# An antibody Fv against a Burkholderiaceae HTH luxR-type domain-containing protein

Target sequence: MHVGNSTGRHRPKALPSVHSPPAKASLSARELTIAQLVISGRSSKEIAKALAISPATVRKHRENIFRRVGVHSAVQLSVWWSQP

Starting Fv, numbered sequentially along each chain: VH: QVQLLESGAVLARPGTSVKISCKASGFTFTRYGMHWVKQRPGQGLEWIGGNYIRFGKVMYDPKFQGRVTITADTSTSTVFMELSSLRSEDTAVYYCARGNIFALDYWGQGTLVTVSS VL: DIQMTQSPSSLSASVGDRVTITCKASQDILNFLSWYQQKPEKAPKSLIYYADRLADGVPSRFSGSGSGTDYTLTISSLQPEDFATYYCLQNFDLLLTFGGGTKVEIK

The two are predicted to dock like this:
Amino acid sequence: MHVGNSTGRHRPKALPSVHSPPAKASLSARELTIAQLVISGRSSKEIAKALAISPATVRKHRENIFRRVGVHSAVQLSVWWSQP
Amino acid sequence: QVQLLESGAVLARPGTSVKISCKASGFTFTRYGMHWVKQRPGQGLEWIGGNYIRFGKVMYDPKFQGRVTITADTSTSTVFMELSSLRSEDTAVYYCARGNIFALDYWGQGTLVTVSS
Amino acid sequence: DIQMTQSPSSLSASVGDRVTITCKASQDILNFLSWYQQKPEKAPKSLIYYADRLADGVPSRFSGSGSGTDYTLTISSLQPEDFATYYCLQNFDLLLTFGGGTKVEIK
């Protein structure tokens, strides 16, 4: 089975990279906004105030974003955000 | 040396469409958002929309939703804006700009679109 | 949508004057505000990002301040080359909004 590998066969369409970051295209506009704020160093309380939601809701969004992206910290999220 | 090179001026008739381009060089194209900004003669800057290329997300100001399409071709590092059903108020200079997390840090020189009435 | 109210819409000033321009956002934008200078028939140029960070090559007479909803661009001593139109931009979310602009004219 040669699906999705780089075996020298002609590729009329580009194949996904084996090392493509997971879940980049799956984040919503709201999730991307929250991710950007997390990366900029904003606390859950600051984000909650700006978005008019509870800090607990922001923390839940952070957990969901981290899980979907496959990271465990804001630093790792920042690295994921900077990848091509 | 970051460069954004826009396509040439366009003269168009009302009711038609125009597609203009912005070719990027000097940076990793997919790491940035590419934005289009309108400026009518003697008027202020107005954001049309942005293609957040790395995230596969295109956003539009609601005023332009339905008439504008912003696409990108990563193989040529080029972003496009197509505006349909042209009107006289679409006569403007259209800038492309590169966006990072904080700002629109580099700008093209602008493309004049003139819609004859 | 986040609205940006920029004031004044125009002002007249002399070389050497201290000039202040303000932008007010309809909600807290957490310092995701940038300032641009535009001269006639030229593309805008980035001056300030993240409310108070000076862009590369921008003279130190330009400064930004503010937080929350209220932001200010200051030119501490106006120079002849500073007569231009200035714009703020919010990029708090993926929907960007310019202020209406401030034209700084020679008195």
């Amino acid at each position: 089975m040669h699906v999705g590998n780089s075996t020298g066969r002609h590729r009329p369409k580009a194949l996904p990279s084996v090392h493509s970051p997971p879940a980049k295209a799956s984040l919503s506009a709201r999730e991307l906004t929250i991710a950007q704020l997390v990366i900029s160093g904003r606390s859950s309380k600051e984000i909650a105030k700006a978005l008019a939601i509870s800090p607990a809701t922001v923390r839940k969004h952070r957990e969901n974003i981290f899980r979907r992206v496959g990271v465990h910290s804001a630093v790792q999220l920042s690295v994921w955000w900077s990848q091509p | 040396q970051v460069q954004l090179l826009e396509s040439g001026a366009v003269l168009a008739r009302p009711g038609t469409s125009v597609k203009i381009s912005c070719k990027a060089s000097g940076f990793t194209f997919t790491r940035y958002g590419m934005h289009w900004v309108k400026q009518r003669p003697g008027q202020g800057l107005e954001w049309i929309g942005g293609n957040y290329i790395r995230f596969g997300k295109v956003m539009y100001d609601p005023k332009f939703q339905g008439r504008v399409t912003i696409t990108a071709d990563t193989s040529t590092s080029t972003v496009f804006m197509e505006l349909s059903s042209l009107r006289s108020e679409d006569t403007a200079v259209y800038y492309c700009a590169r966006g990072n997390i904080f700002a629109l840090d580099y700008w093209g020189q602008g493309t004049l679109v003139t819609v004859s009435s | 949508d986040i609205q940006m109210t920029q004031s004044p819409s125009s002002l007249s000033a002399s070389v050497g004057d201290r000039v202040t321009i303000t932008c007010k956002a309809s909600q807290d934008i957490l310092n995701f505000l940038s300032w641009y200078q535009q001269k006639p028939e030229k593309a805008p140029k980035s001056l300030i990002y993240y409310a108070d960070r000076l862009a590369d090559g921008v003279p130190s007479r330009f400064s930004g301040s503010g937080s929350g909803t209220d932001y200010t661009l200051t030119i501490s001593s106006l120079q002849p080359e500073d007569f231009a139109t200035y714009y703020c931009l919010q990029n708090f979310d993926l929907l960007l909004t310019f202020g209406g602009g401030t034209k700084v004219e020679i008195k």

All structures and binding outcomes here were predicted by computer rather than measured.

## The CDR-H2 and CDR-L3 loops

The heavy F55I form was predicted to perform far worse against the target than the parent sequence. Heavy F55, in CDR-H2, had packed against target L32, W80 and W81, whereas the variant found no reliable binding position. A branched aliphatic group probably could not replace a flat ring beside these tryptophans.

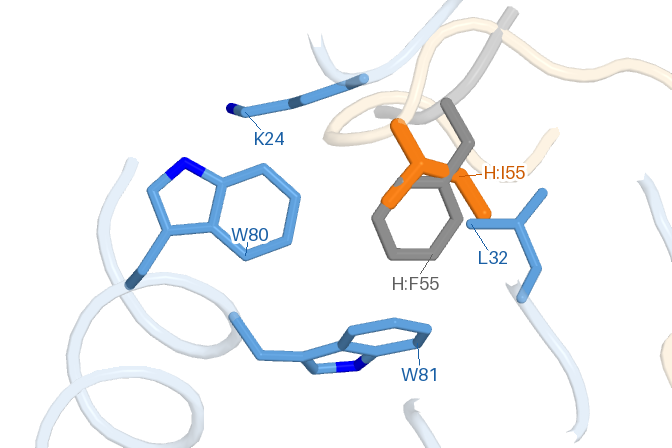
Heavy F55I with target K24, L32, W80 and W81, showing the old side chain in gray, the new in orange and target residues in blue. Only one of the repeated predictions is pictured each time, with dashes for its possible hydrogen bonds; a bond that most other predictions lack is treated as absent in the text.

Following light L94I, the complex showed severely impaired predicted binding. Light L94, in CDR-L3, had rested on target A29 and L32, and the variant could not be placed with confidence. Isoleucine is similarly hydrophobic but branches closer to the backbone, so shape seemed to matter.

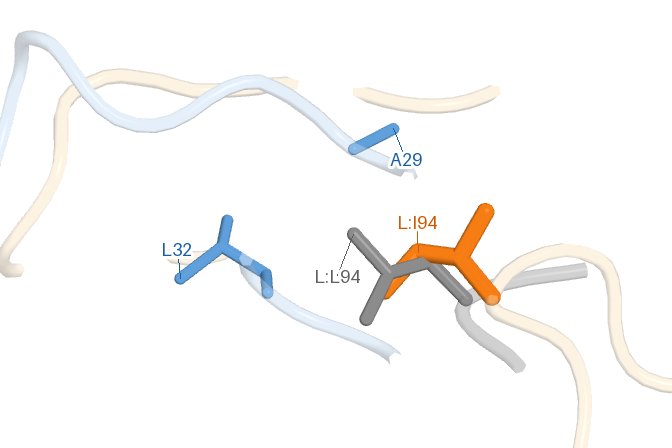
Light L94I, overlaid on the parent's pose, with target A29 and L32.

The light N94 variant, made by the change L94N, was judged far worse than the parent sequence in modelled binding. Its placement was also uncertain. Asparagine roughly shares leucine's outline but is polar, suggesting that target A29 and L32 favored both leucine's shape and its hydrophobicity.

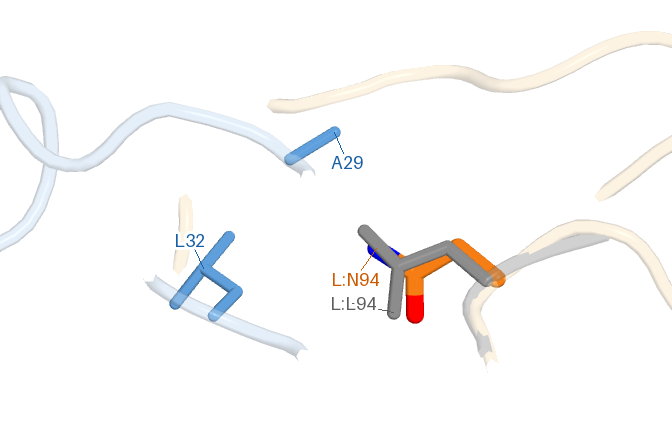
Light L94N, overlaid on the parent's pose, with target A29 and L32.

The heavy K57F form performed far worse than the parent sequence in the predictions. The CDR-H2 lysine had hydrogen-bonded to the backbone of target L27 and lain against S28 and L32. No dependable arrangement emerged with phenylalanine, whose bulky ring may have fitted poorly where a slender, flexible chain had been.

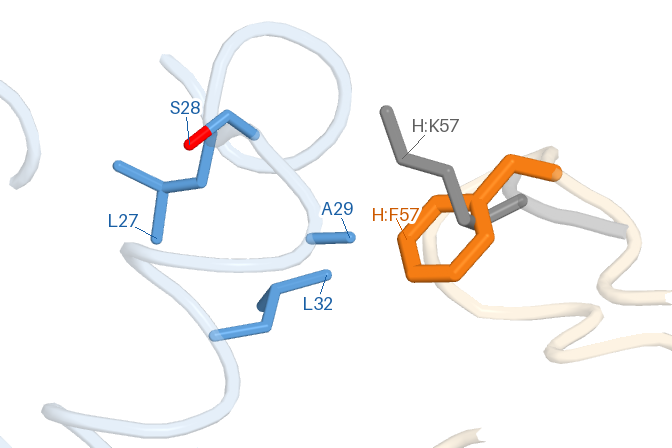
Heavy K57F, overlaid on the parent's pose, with target L27, S28, A29 and L32.

## CDR-L1 and the heavy-chain loops

After light L30T, predicted binding fell sharply. Light L30, in CDR-L1, had packed against target R42 and A50 while its backbone hydrogen-bonded to R42. The variant had no convincing docked position, perhaps because the shorter, more polar threonine could not supply that packing.

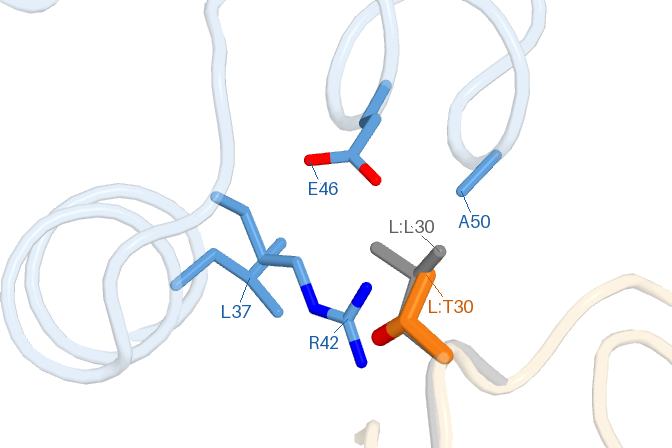
Light L30T, overlaid on the parent's pose, with target L37, R42, E46 and A50.

The heavy F55D variant was judged far worse than the parent sequence in computed binding. It could not be docked reliably. Aspartate removed the ring from target L32, W80 and W81 and introduced a charge, which is generally costly to bury among hydrophobic groups.

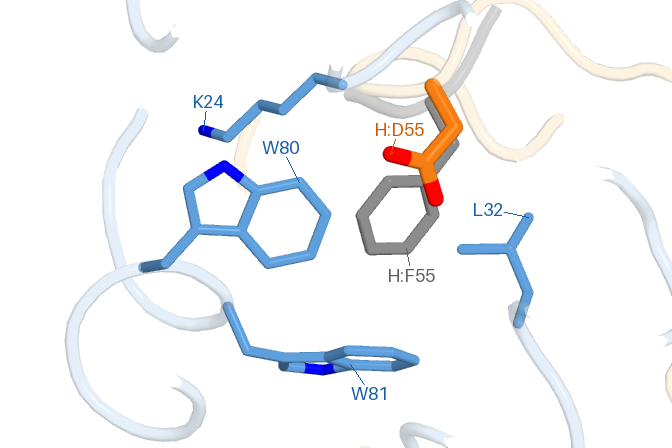
Heavy F55D, overlaid on the parent's pose, with target K24, L32, W80 and W81.

The heavy R31K form was predicted to perform on a par with the parent sequence. The CDR-H1 arginine had hydrogen-bonded to the backbone of target S82 and touched P84, while lysine simply rested against S82. Either long, positive side chain apparently sufficed, and arginine was retained.

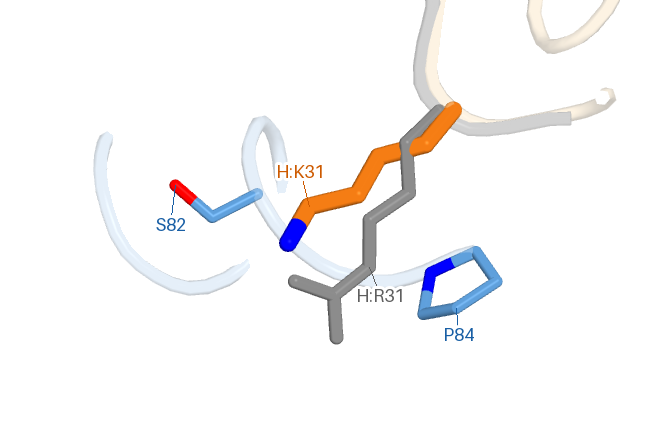
Heavy R31K with target S82 and P84.

## Around light D93 and heavy G56

Following light D93Y, the modelled complex showed greatly impaired binding. The CDR-L3 aspartate had packed against target T33, and the variant lacked a trustworthy placement. Added bulk or lost charge could have been responsible, but the contacts did not settle which.

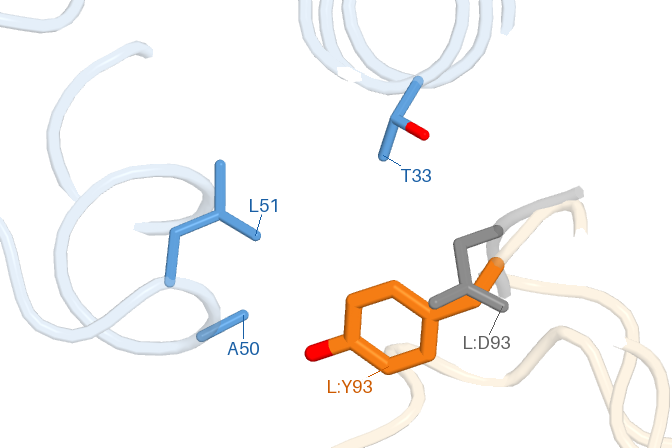
Light D93Y, overlaid on the parent's pose, with target T33, A50 and L51.

The heavy G56L variant was judged better than the parent sequence in predicted binding. The CDR-H2 glycine had made no consistent target contact, whereas leucine packed against target A25, plausibly adding hydrophobic contact where there had been no side chain. This variant became the parent sequence.

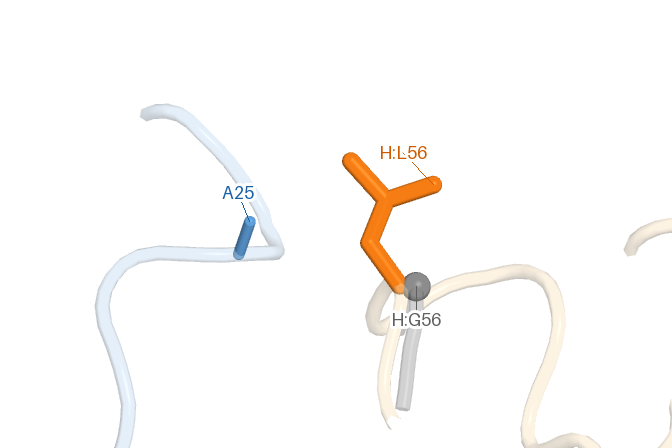
Heavy G56L with target A25.

## Aromatic residues of both chains

The light F92V form performed about as well as the new parent sequence in the predictions. Light F92, in CDR-L3, had packed against target L37, A50 and L51, with a backbone hydrogen bond to Q36. Valine only grazed target T33, Q36 and L37. Heavy R54 lost its bond to the target W80 backbone, but new packing of heavy K57 on target S28 and light L30 on target E46 may have compensated. Phenylalanine was kept.

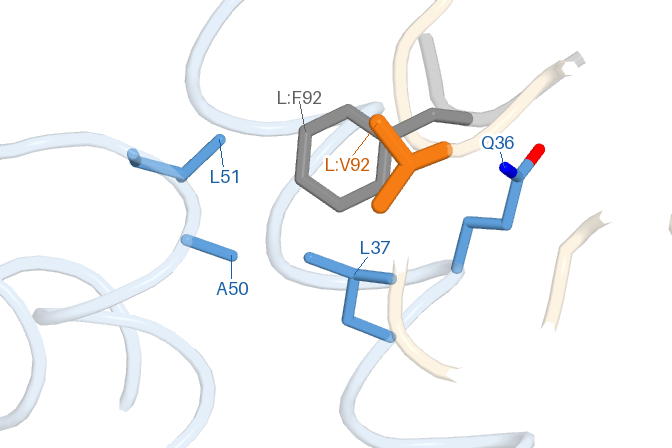
Light F92V with target Q36, L37, A50 and L51.

With light F32Y, predicted binding was severely impaired. The CDR-L1 ring had sat against target Q36, L37 and S40, and the variant found no credible position. Tyrosine adds only a hydroxyl, which presumably lacked room or a bonding partner.

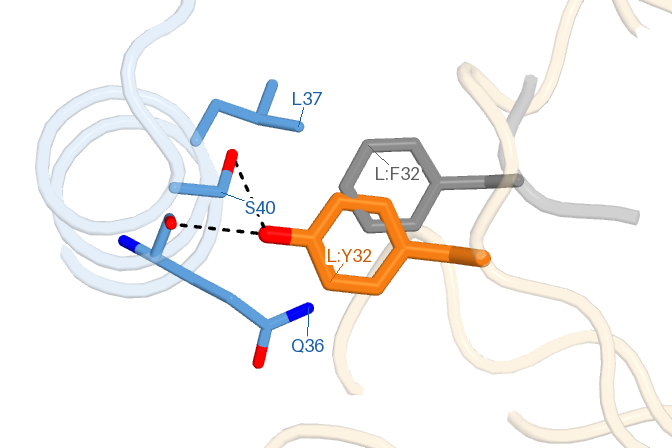
Light F32Y with target Q36, L37 and S40.

The heavy Y52W variant was judged better than the parent sequence in modelled binding. Neither CDR-H2 ring touched the target consistently. Light Y50 gained packing on target S40, while heavy K57 lost its bond to the target L27 backbone and light D28 left target A50. These contacts did not explain the gain, though tryptophan may have reshaped the loop. The change joined heavy G56L in the parent sequence.

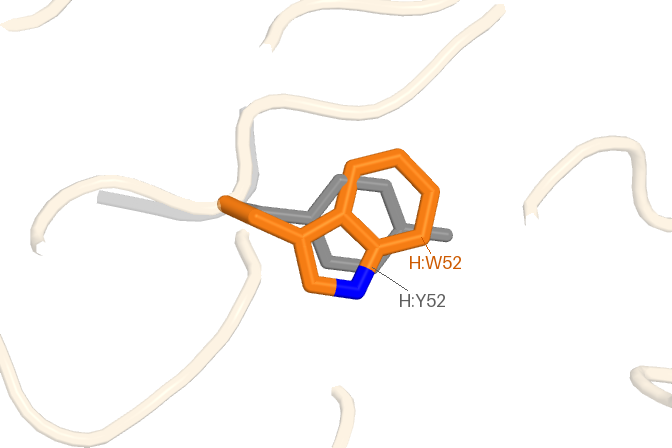
Heavy Y52W, with no target residue near enough to be drawn.

The light F92N form was predicted to perform far worse than this parent sequence. The contacts of light F92 with target L37, A50 and L51 gave way to an uncertain placement. Since valine had been tolerated, polarity was a likelier cause than smaller size.

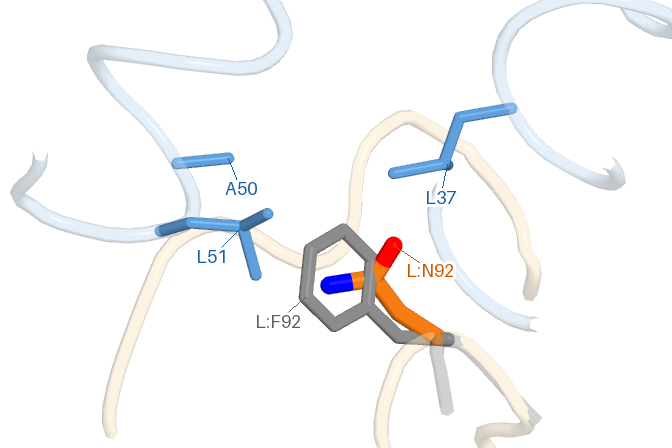
Light F92N, overlaid on the parent's pose, with target L37, A50 and L51.

Following heavy F55Y, the complex showed much poorer computed binding. Heavy F55 had by then been packing against target K24 as well as L32, W80 and W81, but the variant could not be positioned reliably. Together with the isoleucine and aspartate results, this suggested a snug site suited to an unsubstituted ring.

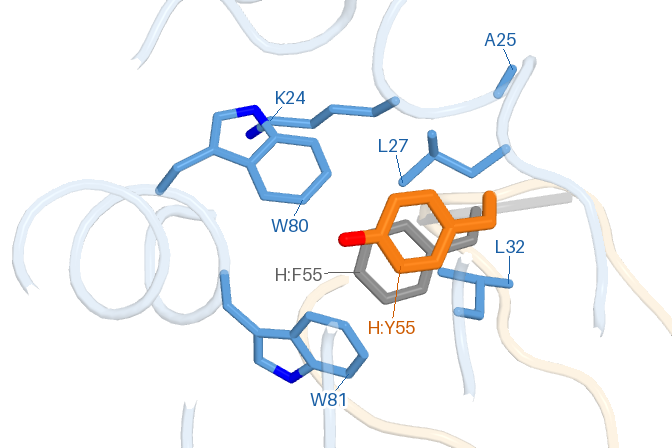
Heavy F55Y, overlaid on the parent's pose, with target K24, A25, L27, L32, W80 and W81.

The light F92W variant was judged far worse than the parent sequence in predicted binding. No dependable complex emerged. The patch at target L37, A50 and L51 seemed to accept a nonpolar group up to phenylalanine's size, with tryptophan probably too large.

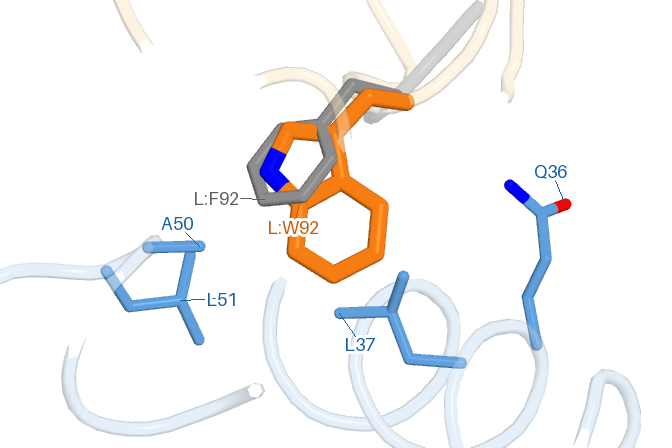
Light F92W, overlaid on the parent's pose, with target Q36, L37, A50 and L51.

## The positive charges of CDR-H2

The heavy K57F form, now on the background of heavy Y52W/G56L, was again predicted to perform far worse than the parent sequence. Lysine had packed against target L32, whereas phenylalanine made no lasting contact. Heavy M59 also left target A29, and light Y50 left target S40. The parent already lacked the bond to target L27, so losing that bond could not explain both results, and a poorly fitting ring seemed likelier.

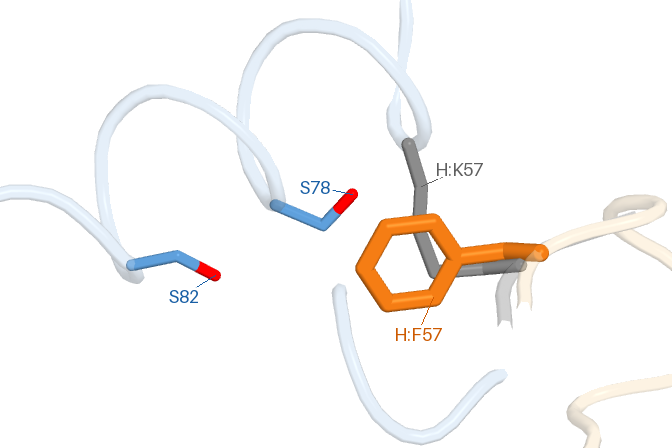
Heavy K57F, with the parent overlaid on the variant's pose, and target S78 and S82.

Following heavy R54S, the complex showed improved predicted binding. Arginine had packed against target K24 and Q83 and hydrogen-bonded to the backbones of W80, W81 and Q83, but its positive charge lay close to that of K24. Serine packed against target W80 and formed a backbone-to-backbone hydrogen bond with A25.

Elsewhere, heavy R31 gained a backbone-to-backbone bond with target S82, heavy W52 reached target W81, heavy I101 moved from target Q36 to S40, and light Y50 lost its packing there. Less repulsion and bulk probably let the loop settle more favorably, and the change was kept.

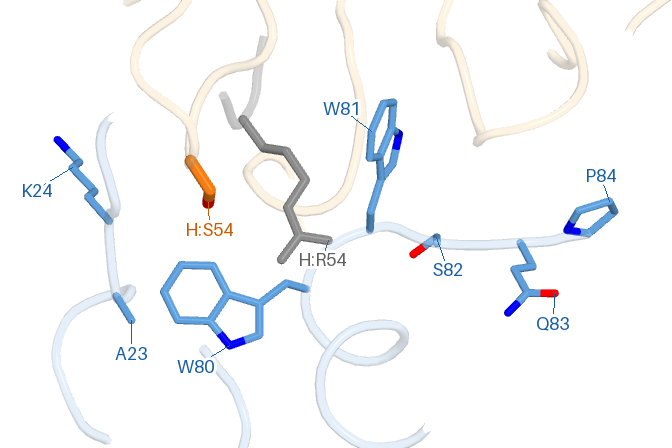
Heavy R54S with target A23, K24, W80, W81, S82, Q83 and P84.

## The whole interface

The best design carried heavy Y52W/R54S/G56L and was predicted to bind far better than the starting Fv, with moderate confidence in its modelled interface.

Final sequence: VH: QVQLLESGAVLARPGTSVKISCKASGFTFTRYGMHWVKQRPGQGLEWIGGNWISFLKVMYDPKFQGRVTITADTSTSTVFMELSSLRSEDTAVYYCARGNIFALDYWGQGTLVTVSS VL: DIQMTQSPSSLSASVGDRVTITCKASQDILNFLSWYQQKPEKAPKSLIYYADRLADGVPSRFSGSGSGTDYTLTISSLQPEDFATYYCLQNFDLLLTFGGGTKVEIK

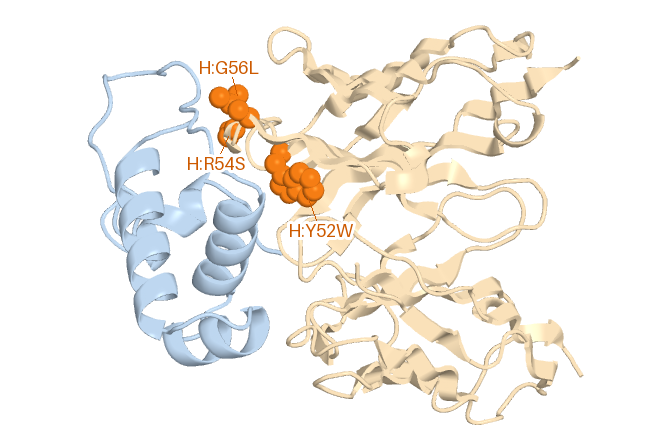
The final complex, with the target pale blue, the binder pale orange and the changed side chains as orange spheres.

Against this target, the predictions favored a hydrophobic CDR-H2, with phenylalanine at heavy 55 and tryptophan at heavy 52 against target L32 and W81. They also favored small, neutral serine at heavy 54, slender lysine at heavy 57, and leucine at heavy 56, which ended up against target K24 and S26. Heavy 31 accepted arginine or lysine. CDR-H3 also contacted the target, notably through heavy I101, but was never varied.

On the light chain, they favored leucine at 94 against target A29 and L32, leucine at 30 against target R42 and A50, phenylalanine at 32 against target Q36, L37 and S40, aspartate over tyrosine at 93, and a nonpolar side chain no larger than phenylalanine at 92.

The predictions argued against arginine beside target K24, polar replacements at hydrophobic contacts, and rings at heavy 57 or light 93. Even conservative changes were costly at tightly fitted positions, including isoleucine at light 94 and tyrosine at heavy 55 or light 32.